Designing a nanobody against an AraC-type helix-turn-helix domain

The target is the DNA-binding helix-turn-helix domain of an AraC-type transcriptional regulator from Synechococcaceae.

Target sequence: MQIIVKVREYFGLHFQESIDLSQLPALLGISQDCLDLSFMQARGISLSQALQEFRLNKLFAALTDQPRQGLGHAIEACGLSQTKGVVAQFEHAFGIEMPLFMLTCRRAADDRLFRQDHPNSDALVLPT

Starting nanobody: EVQLVESGGGLVQAGGSLRLSCVASGIDVEDSYLAWYRQPPGNERDWVATIYESSIYYADSVKGRFTVSRDNAKNTLYLQMNSLEPEDTATYYCWDGFEDIWGQGTLVTVSS

Structure prediction before any mutation:
Amino acid sequence: MQIIVKVREYFGLHFQESIDLSQLPALLGISQDCLDLSFMQARGISLSQALQEFRLNKLFAALTDQPRQGLGHAIEACGLSQTKGVVAQFEHAFGIEMPLFMLTCRRAADDRLFRQDHPNSDALVLPT
Amino acid sequence: EVQLVESGGGLVQAGGSLRLSCVASGIDVEDSYLAWYRQPPGNERDWVATIYESSIYYADSVKGRFTVSRDNAKNTLYLQMNSLEPEDTATYYCWDGFEDIWGQGTLVTVSS
Repeated sequence: MQIIVKVREYFGLHFQESIDLSQLPALLGISQDCLDLSFMQARGISLSQALQEFRLNKLFAALTDQPRQGLGHAIEACGLSQTKGVVAQFEHAFGIEMPLFMLTCRRAADDRLFRQDHPNSDALVLPT
Repeated sequence: EVQLVESGGGLVQAGGSLRLSCVASGIDVEDSYLAWYRQPPGNERDWVATIYESSIYYADSVKGRFTVSRDNAKNTLYLQMNSLEPEDTATYYCWDGFEDIWGQGTLVTVSS
């Protein structure tokens, strides 16, 4: 339990960078066997899969927050530029096609801008 | 330098067909995340279709009428548009999602 929190904290600080997972036990002050066993018991996935999942969640957030940025730029900013099949992995993880997700994010951003420009609107009524 | 150049737009009667081309330089279309967008007069750009690796995606409004493909030897992305409707009138743009580069666009006008 405490090990999982430390791993997540480490990923949060370093996910944009190259991470050598073989160095993680020493950095956390535990044995490799302890880390692997504790993590598999708690999460049911490898450290490598967990890092990838963490980065994919960051990509989801990045595209939601800045939906008009380039996809390659967002991938690089999340530490995913060396990962093969990032688009396919994202689609599998979130159950949505990437172009549809990006369109949805862009439309949601546009709707927020419309509401900011028309503060007197009590209902969602788009102008013609 | 990455460049995308669209061509093949023009005036066509409703029910007709056109093929648009997007010639790329500075990237390989085979390895790129490539899409067609269109901008109807006075409106925002709308997504049309995307091709990446073996996956091809279409907006609902064009499914069954439009086909995207690429020719890796010519480094060119294509959009085959069939059964054109006046609502398809727009400037069509090619986009590279990894490089975030747009072409200048090519105008398609569909008359009734």

Every structure and binding outcome here is a prediction, with no affinity measurement behind it.

Candidate 1 combines p.Tyr33Phe in CDR1, p.Tyr52Phe in CDR2 and p.Phe98Ile in CDR3. In the starting nanobody, Tyr33 rests against target Leu71, Val87 and Met98, Tyr52 against target Val87, and Phe98 against target Leu71, Gly72 and Ile75. For these mutations, predicted binding is much lower. No reliable complex emerges, so we cannot separate the cost of losing the hydroxyls from that of losing the CDR3 ring. The starting design remains the parent, the best so far and the basis for the next candidate.

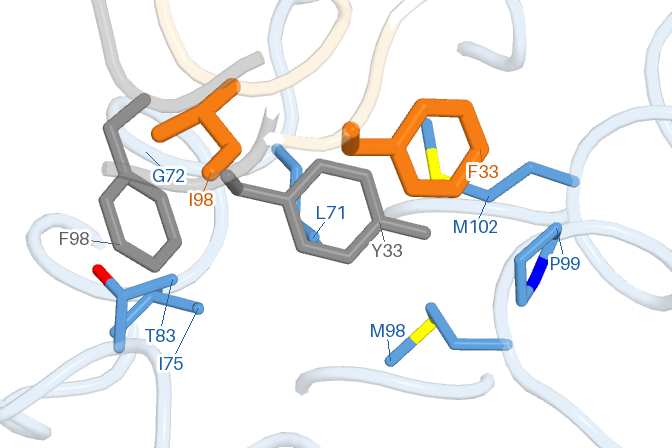
Mutations p.Tyr33Phe and p.Phe98Ile near target Leu71, Ile75 and Met98, with old side chains gray, new ones orange and target residues blue. Throughout, dashed lines are the polar contacts of just the one model drawn; the text follows the consensus of the predictions, so the two can differ.

Candidate 2 carries p.Gly97Ser in CDR3, where the glycine backbone hydrogen-bonds to the backbone of target Leu71 and Gly72. Our model estimates that the mutation greatly diminishes binding. The nanobody cannot be placed with confidence, and the contacts do not explain why serine fares so poorly.

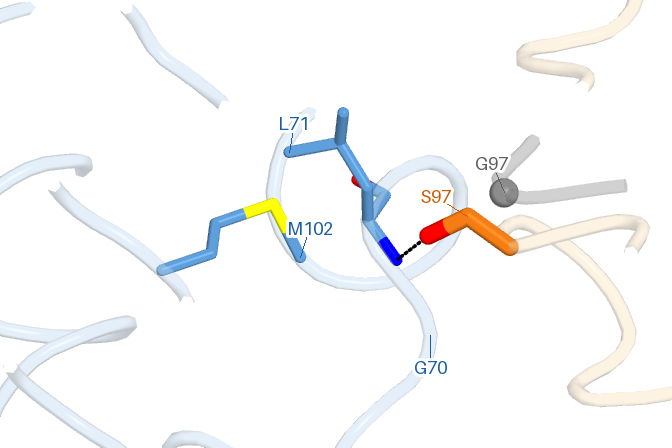
Mutation p.Gly97Ser beside target Gly70, Leu71 and Met102.

Candidate 3 joins p.Tyr33Phe, p.Tyr52Trp and p.Gly97Trp, altering the tyrosines around target Val87 and the glycine bonded to target Leu71 and Gly72. Versus the parent, this variant is predicted to be the weaker binder. Its placement is uncertain. The bulky indoles may be hard to accommodate, but no single mutation can be blamed.

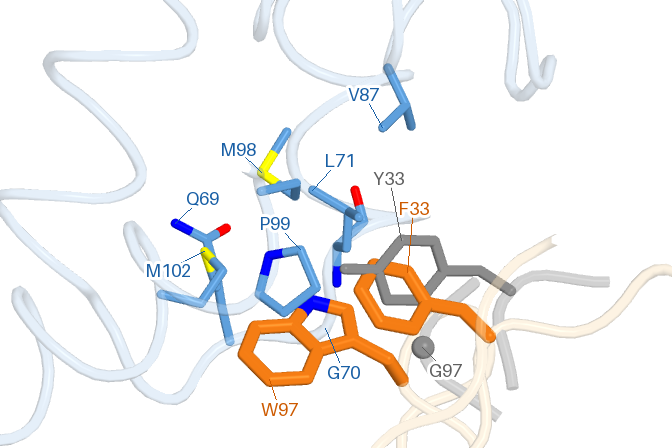
Mutations p.Gly97Trp and p.Tyr33Phe with target Gly70, Leu71, Val87 and Met98.

Candidate 4 introduces p.Val29Ile in CDR1, p.Ser54Glu in CDR2 and p.Gly97Asp. Of the old residues, only Gly97 engages the target steadily, through its backbone. For this combination, computed binding is higher, and it becomes the parent.

Asp97 lies against target Gly70 and Leu71 and hydrogen-bonds to the backbone of target Leu71 and Gly72. These residues begin a helix, where exposed amide groups generally welcome a carboxylate. Since Ile29 and Glu54 make no steady contact, the aspartate is a plausible contributor, though it is not tested alone. The nanobody also shifts: its Asp31 reaches target Lys84, its Tyr33 trades target Val87 for Pro99, its framework Trp47 moves from target Pro99 to Leu103, and its Tyr37 loses a hydrogen bond to target Arg106.

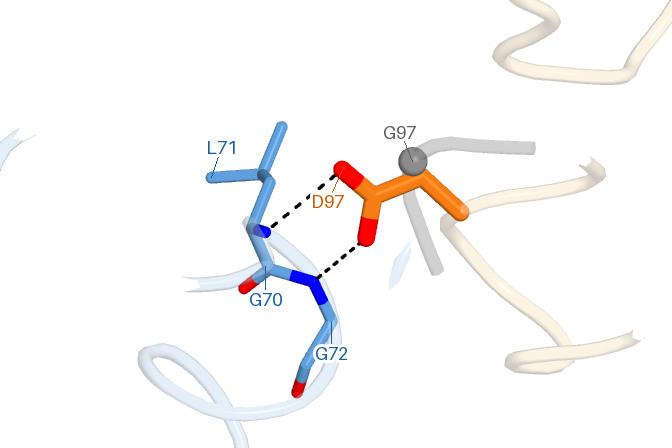
Mutation p.Gly97Asp beside target Gly70, Leu71 and Gly72.

Candidate 5 pairs p.Asp28Thr in CDR1 with p.Asp100Glu in CDR3. Neither aspartate has a lasting target contact in the new parent. Our model estimates that the pair sharply diminishes binding. Glu100 hydrogen-bonds to the backbone of target Gly70 and touches target His73, but the nanobody moves, and its Trp95 and Asp97 lose hold of that glycine. The new contacts may come at the expense of a better arrangement.

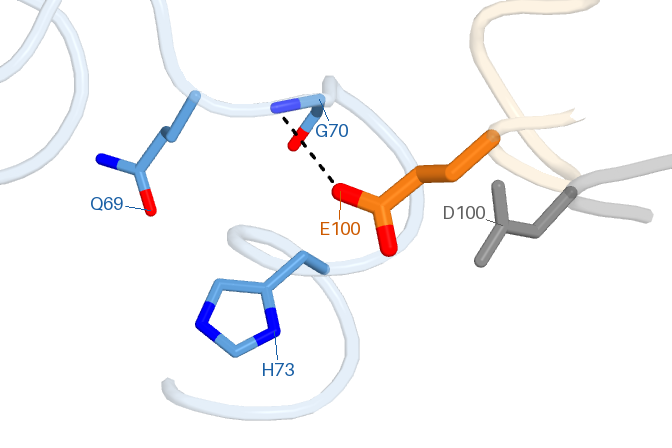
Mutation p.Asp100Glu with target Gln69, Gly70 and His73.

Candidate 6 makes one change in CDR2, p.Ser55Asn. The serine hydrogen-bonds to target Glu97 and sits against target Pro99. Versus the parent, the variant is expected to be a far weaker binder. There is no dependable structure to inspect, but asparagine can also donate hydrogen bonds, so serine's small size or precise geometry probably matters.

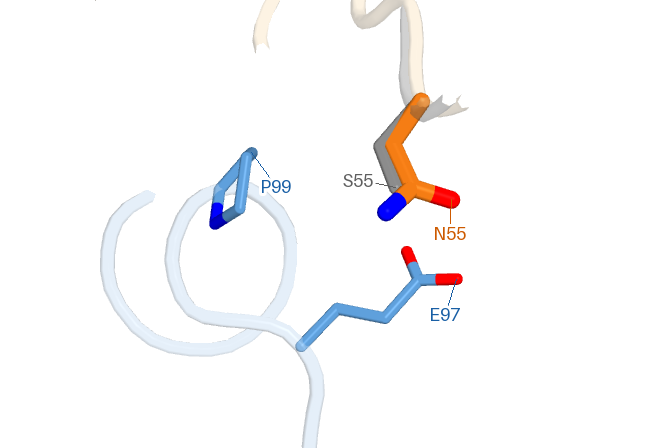
Mutation p.Ser55Asn, overlaid on the parent's pose, near target Glu97 and Pro99.

Candidate 7 combines p.Tyr52Leu, p.Tyr57Arg and p.Phe98Val. In the parent, Tyr52 covers target Val87 and Pro99, and Phe98 meets target Thr83, Lys84 and Val87. Tyr57, in CDR2, hydrogen-bonds to target Glu97 and lies along target Pro99, Leu100 and Leu103. For these mutations, predicted binding is far lower. The model settles on no convincing arrangement, perhaps because the replacements cannot cover this largely nonpolar surface as the rings do.

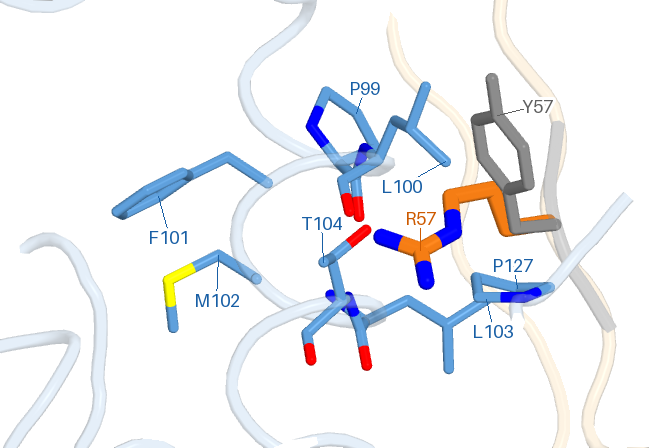
Mutation p.Tyr57Arg, overlaid on the parent's pose, near target Pro99, Leu100 and Leu103.

Candidate 8 carries p.Tyr33Val, p.Asp97Arg and p.Phe98Gln. Tyr33 contacts target Leu71, Met98 and Pro99, Asp97 holds the helix start at target Leu71, and Phe98 lies by target Thr83 and Val87. Our model estimates that the set severely diminishes binding. No trustworthy complex results. Lost aromatic packing could be responsible, as could a positive charge facing the helix's amide groups.

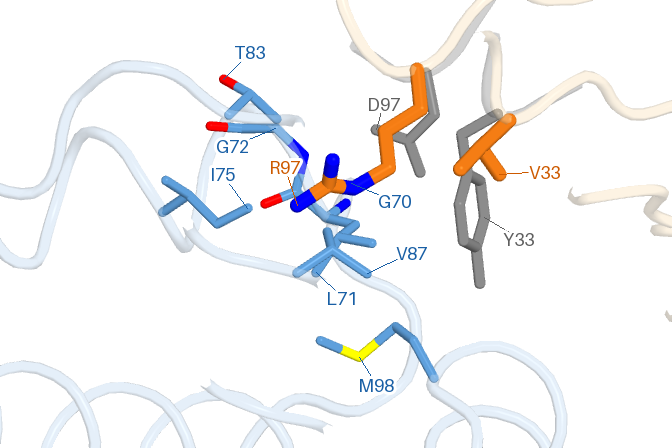
Mutations p.Asp97Arg and p.Tyr33Val, overlaid on the parent's pose, with target Leu71, Gly72 and Met98.

Candidate 9 brings together p.Glu54Asp, p.Ser55Glu and p.Phe98Glu. Glu54 has no steady partner, Ser55 bonds to target Glu97, and Phe98 touches target Thr83, Lys84 and Val87. Versus the parent, this is predicted to be a much weaker binder. Its geometry is unresolved, but Glu55 might repel target Glu97, and Glu98 would put a charge where a nonpolar ring sat.

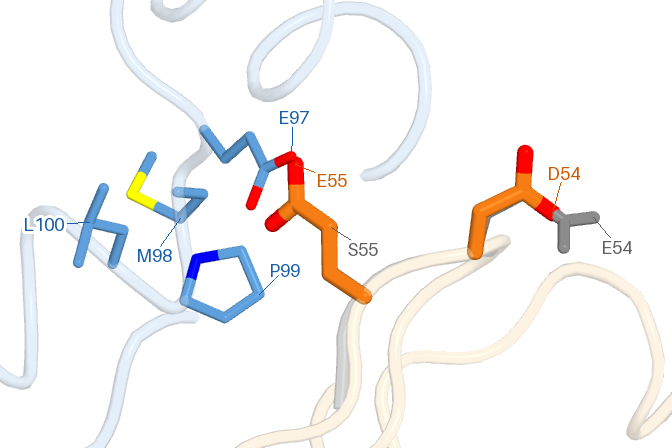
Mutations p.Ser55Glu and p.Glu54Asp, overlaid on the parent's pose, near target Glu97 and Pro99.

Candidate 10 removes a hydroxyl with p.Tyr33Phe and adds one with p.Phe98Tyr. The old rings contact target Leu71, Met98 and Pro99, and target Thr83, Lys84 and Val87, respectively. For this exchange, modelled binding is much lower.

Phe33 keeps the same partners, whereas Tyr98 relocates to target Leu71, Gly72 and Ile75. Binder Asp97 gains a salt bridge to target Arg106, but binder Asp31 and Ser55 lose their packing against target Lys84 and Pro99, respectively. The rearrangement may cost more than it returns, and either mutation could be responsible.

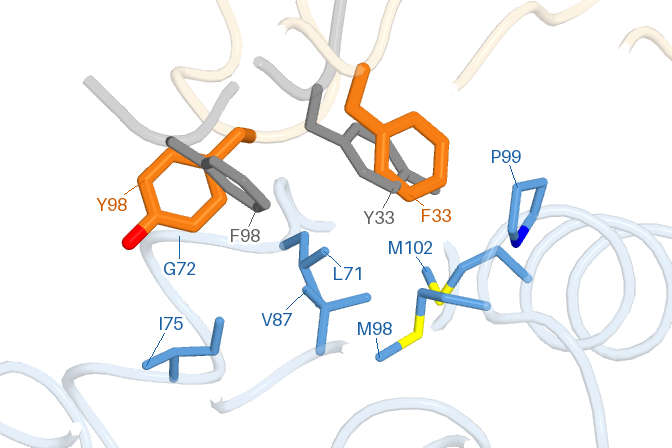
Mutations p.Phe98Tyr and p.Tyr33Phe with target Leu71, Gly72, Ile75 and Met98.

Candidate 11 contains p.Asp31Phe in CDR1, p.Tyr33Ile and p.Tyr52Lys. Asp31 touches target Lys84, while the tyrosines between them cover target Leu71, Val87, Met98 and Pro99. Our model estimates that these mutations greatly diminish binding. It finds no clear placement. Removing an acid beside the target's lysine and bringing a charge onto a nonpolar patch are both plausible costs.

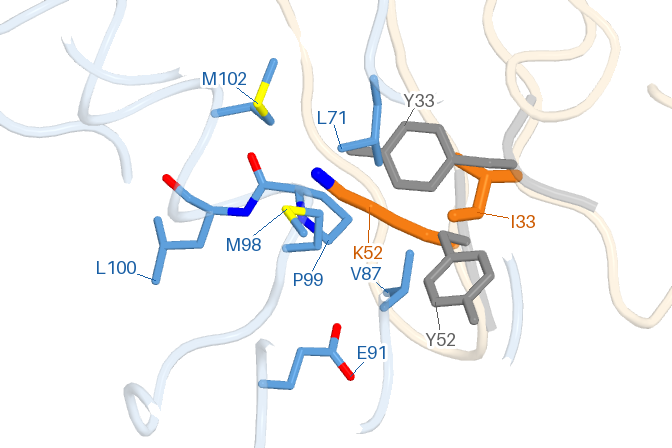
Mutations p.Tyr52Lys and p.Tyr33Ile, overlaid on the parent's pose, near target Val87, Met98 and Pro99.

Candidate 12 restores a serine with p.Glu54Ser and lengthens an acid with p.Asp97Glu. Glu54 has no steady contact, and Asp97 bonds to the backbone of target Leu71 and Gly72. Versus the parent, the variant is predicted to be the stronger binder, and both mutations are carried forward.

Binder Glu97 still hydrogen-bonds to that backbone and also forms a salt bridge with target Arg106, probably helped by its longer reach. Meanwhile, binder Glu53 no longer sits close to the like charge of target Glu91. Either effect may help, though similar changes do not rescue candidate 10, and the credit belongs to the two mutations jointly.

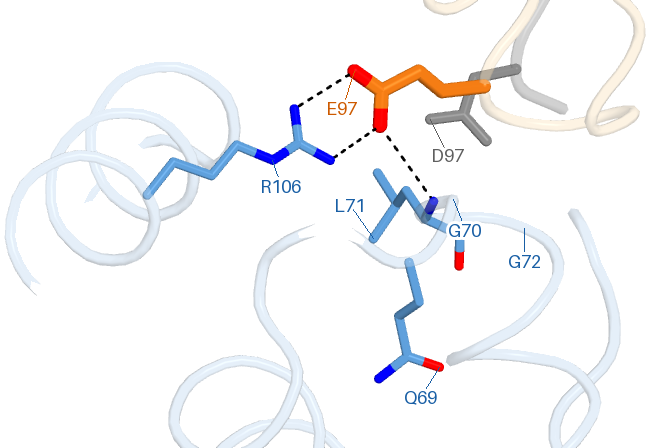
Mutation p.Asp97Glu with target Leu71, Gly72 and Arg106.

Candidate 13 tests p.Tyr33Trp alone, at the ring that meets target Leu71, Met98 and Pro99. For this mutation, computed binding is lower. Tryptophan keeps those partners and adds target Val87 and Met102. However, binder Asp31 loses its salt bridge to target Lys84, and binder Ser55 lets go of target Glu97 and Pro99. The larger ring seems to gain local packing by disturbing polar contacts elsewhere.

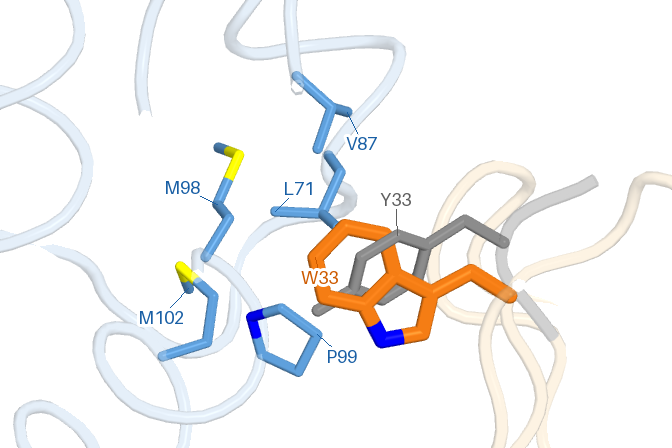
Mutation p.Tyr33Trp among target Leu71, Val87, Met98, Pro99 and Met102.

Candidate 14 combines p.Tyr57Ile with the CDR3 mutations p.Trp95Asn and p.Glu99Gln. Tyr57 bonds to target Glu97 and lines target Pro99, Leu100 and Leu103, Trp95 touches target Gly70, and Glu99 has no regular partner. Our model estimates that the combination strongly diminishes binding. The complex is too uncertain to interpret, although isoleucine cannot supply tyrosine's side-chain hydrogen bond, and losing either ring may weaken packing.

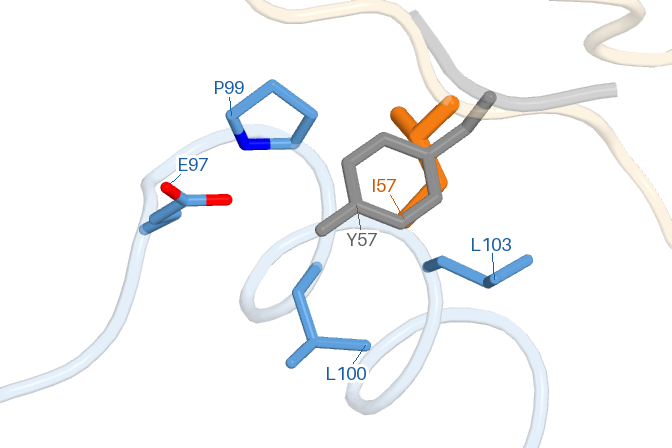
Mutation p.Tyr57Ile beside target Glu97, Pro99, Leu100 and Leu103.

Candidate 15 carries p.Asp100Val, replacing an aspartate that only grazes target Gly70 and His73. Versus the parent, this variant is expected to be the stronger binder, and it becomes the new parent. Val100 settles against target Gly70, Gly72 and His73. Binder Tyr33 gains target Met102, while binder Ser55 slips off target Pro99. Glycines leave the backbone exposed, and a compact nonpolar side chain can probably cover it without the cost of stripping water from a charge.

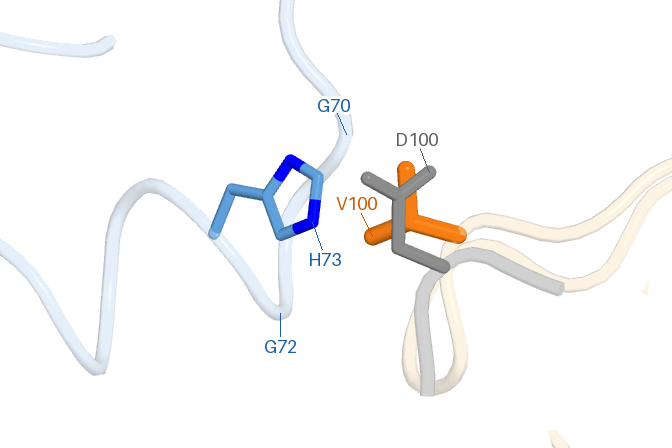
Mutation p.Asp100Val with target Gly70, Gly72 and His73.

Candidate 16 introduces p.Asp31Trp, p.Thr50Val in CDR2 and p.Val100Ala. Asp31 pairs with target Lys84, Thr50 brushes target Pro99 and Leu103, and Val100 covers target Gly70, Gly72 and His73. For these mutations, predicted binding is far lower. The nanobody shifts, and although Val50 meets target Leu103, Trp31 finds no steady partner and Ala100 only skims target Arg68, Gln69 and Gly70. The lost salt bridge and thinner packing may both contribute.

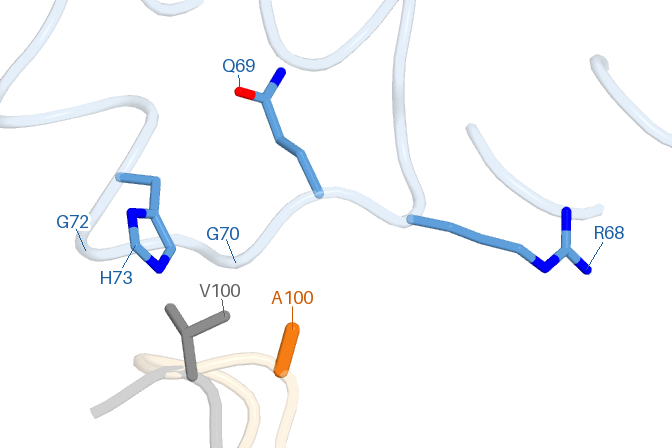
Mutation p.Val100Ala near target Arg68, Gln69, Gly70 and His73.

The best design overall is candidate 15, predicted to bind far better than the start. It retains p.Val29Ile, p.Gly97Glu and p.Asp100Val, with position 54 back at serine.

Final nanobody: EVQLVESGGGLVQAGGSLRLSCVASGIDIEDSYLAWYRQPPGNERDWVATIYESSIYYADSVKGRFTVSRDNAKNTLYLQMNSLEPEDTATYYCWDEFEVIWGQGTLVTVSS

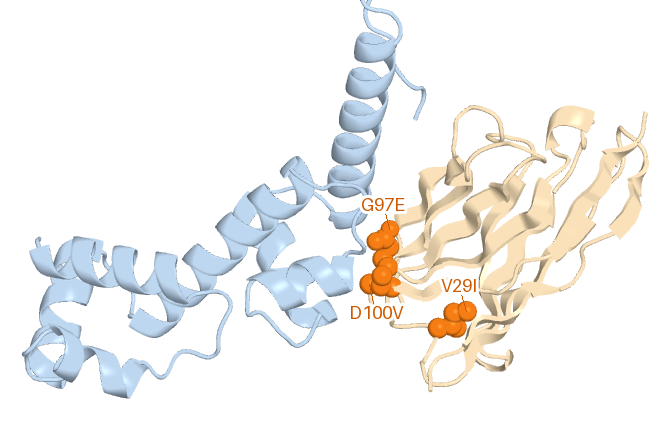
The final complex, with the target pale blue, the binder pale orange and side chains that differ from the start as orange spheres.

In CDR3, the predictions favor an acid at binder position 97, where glutamate engages both the helix start at target Leu71 and the charge of target Arg106, although the acids are only tested alongside other mutations. They also favor valine at binder position 100, against target Gly70, Gly72 and His73, a preference supported by a single mutation.

Across the target's nonpolar surface of Leu71, Val87, Met98, Pro99 and Leu103, the predictions favor keeping the binder's aromatic Tyr33, Tyr52, Tyr57 and Phe98. Framework Trp47 also packs here but is never varied. The preferred polar partners are binder Asp31 for target Lys84, and the hydroxyl-bearing Ser55 and Tyr57 for target Glu97.

The clearest binder substitutions to avoid are serine at 97, asparagine at 55 and tryptophan at 33, each of which lowers predicted binding alone. Every combination that replaces an interface ring with a nonaromatic side chain also fares poorly. Added contacts appear to help most when the polar links to target Lys84 and Glu97 survive.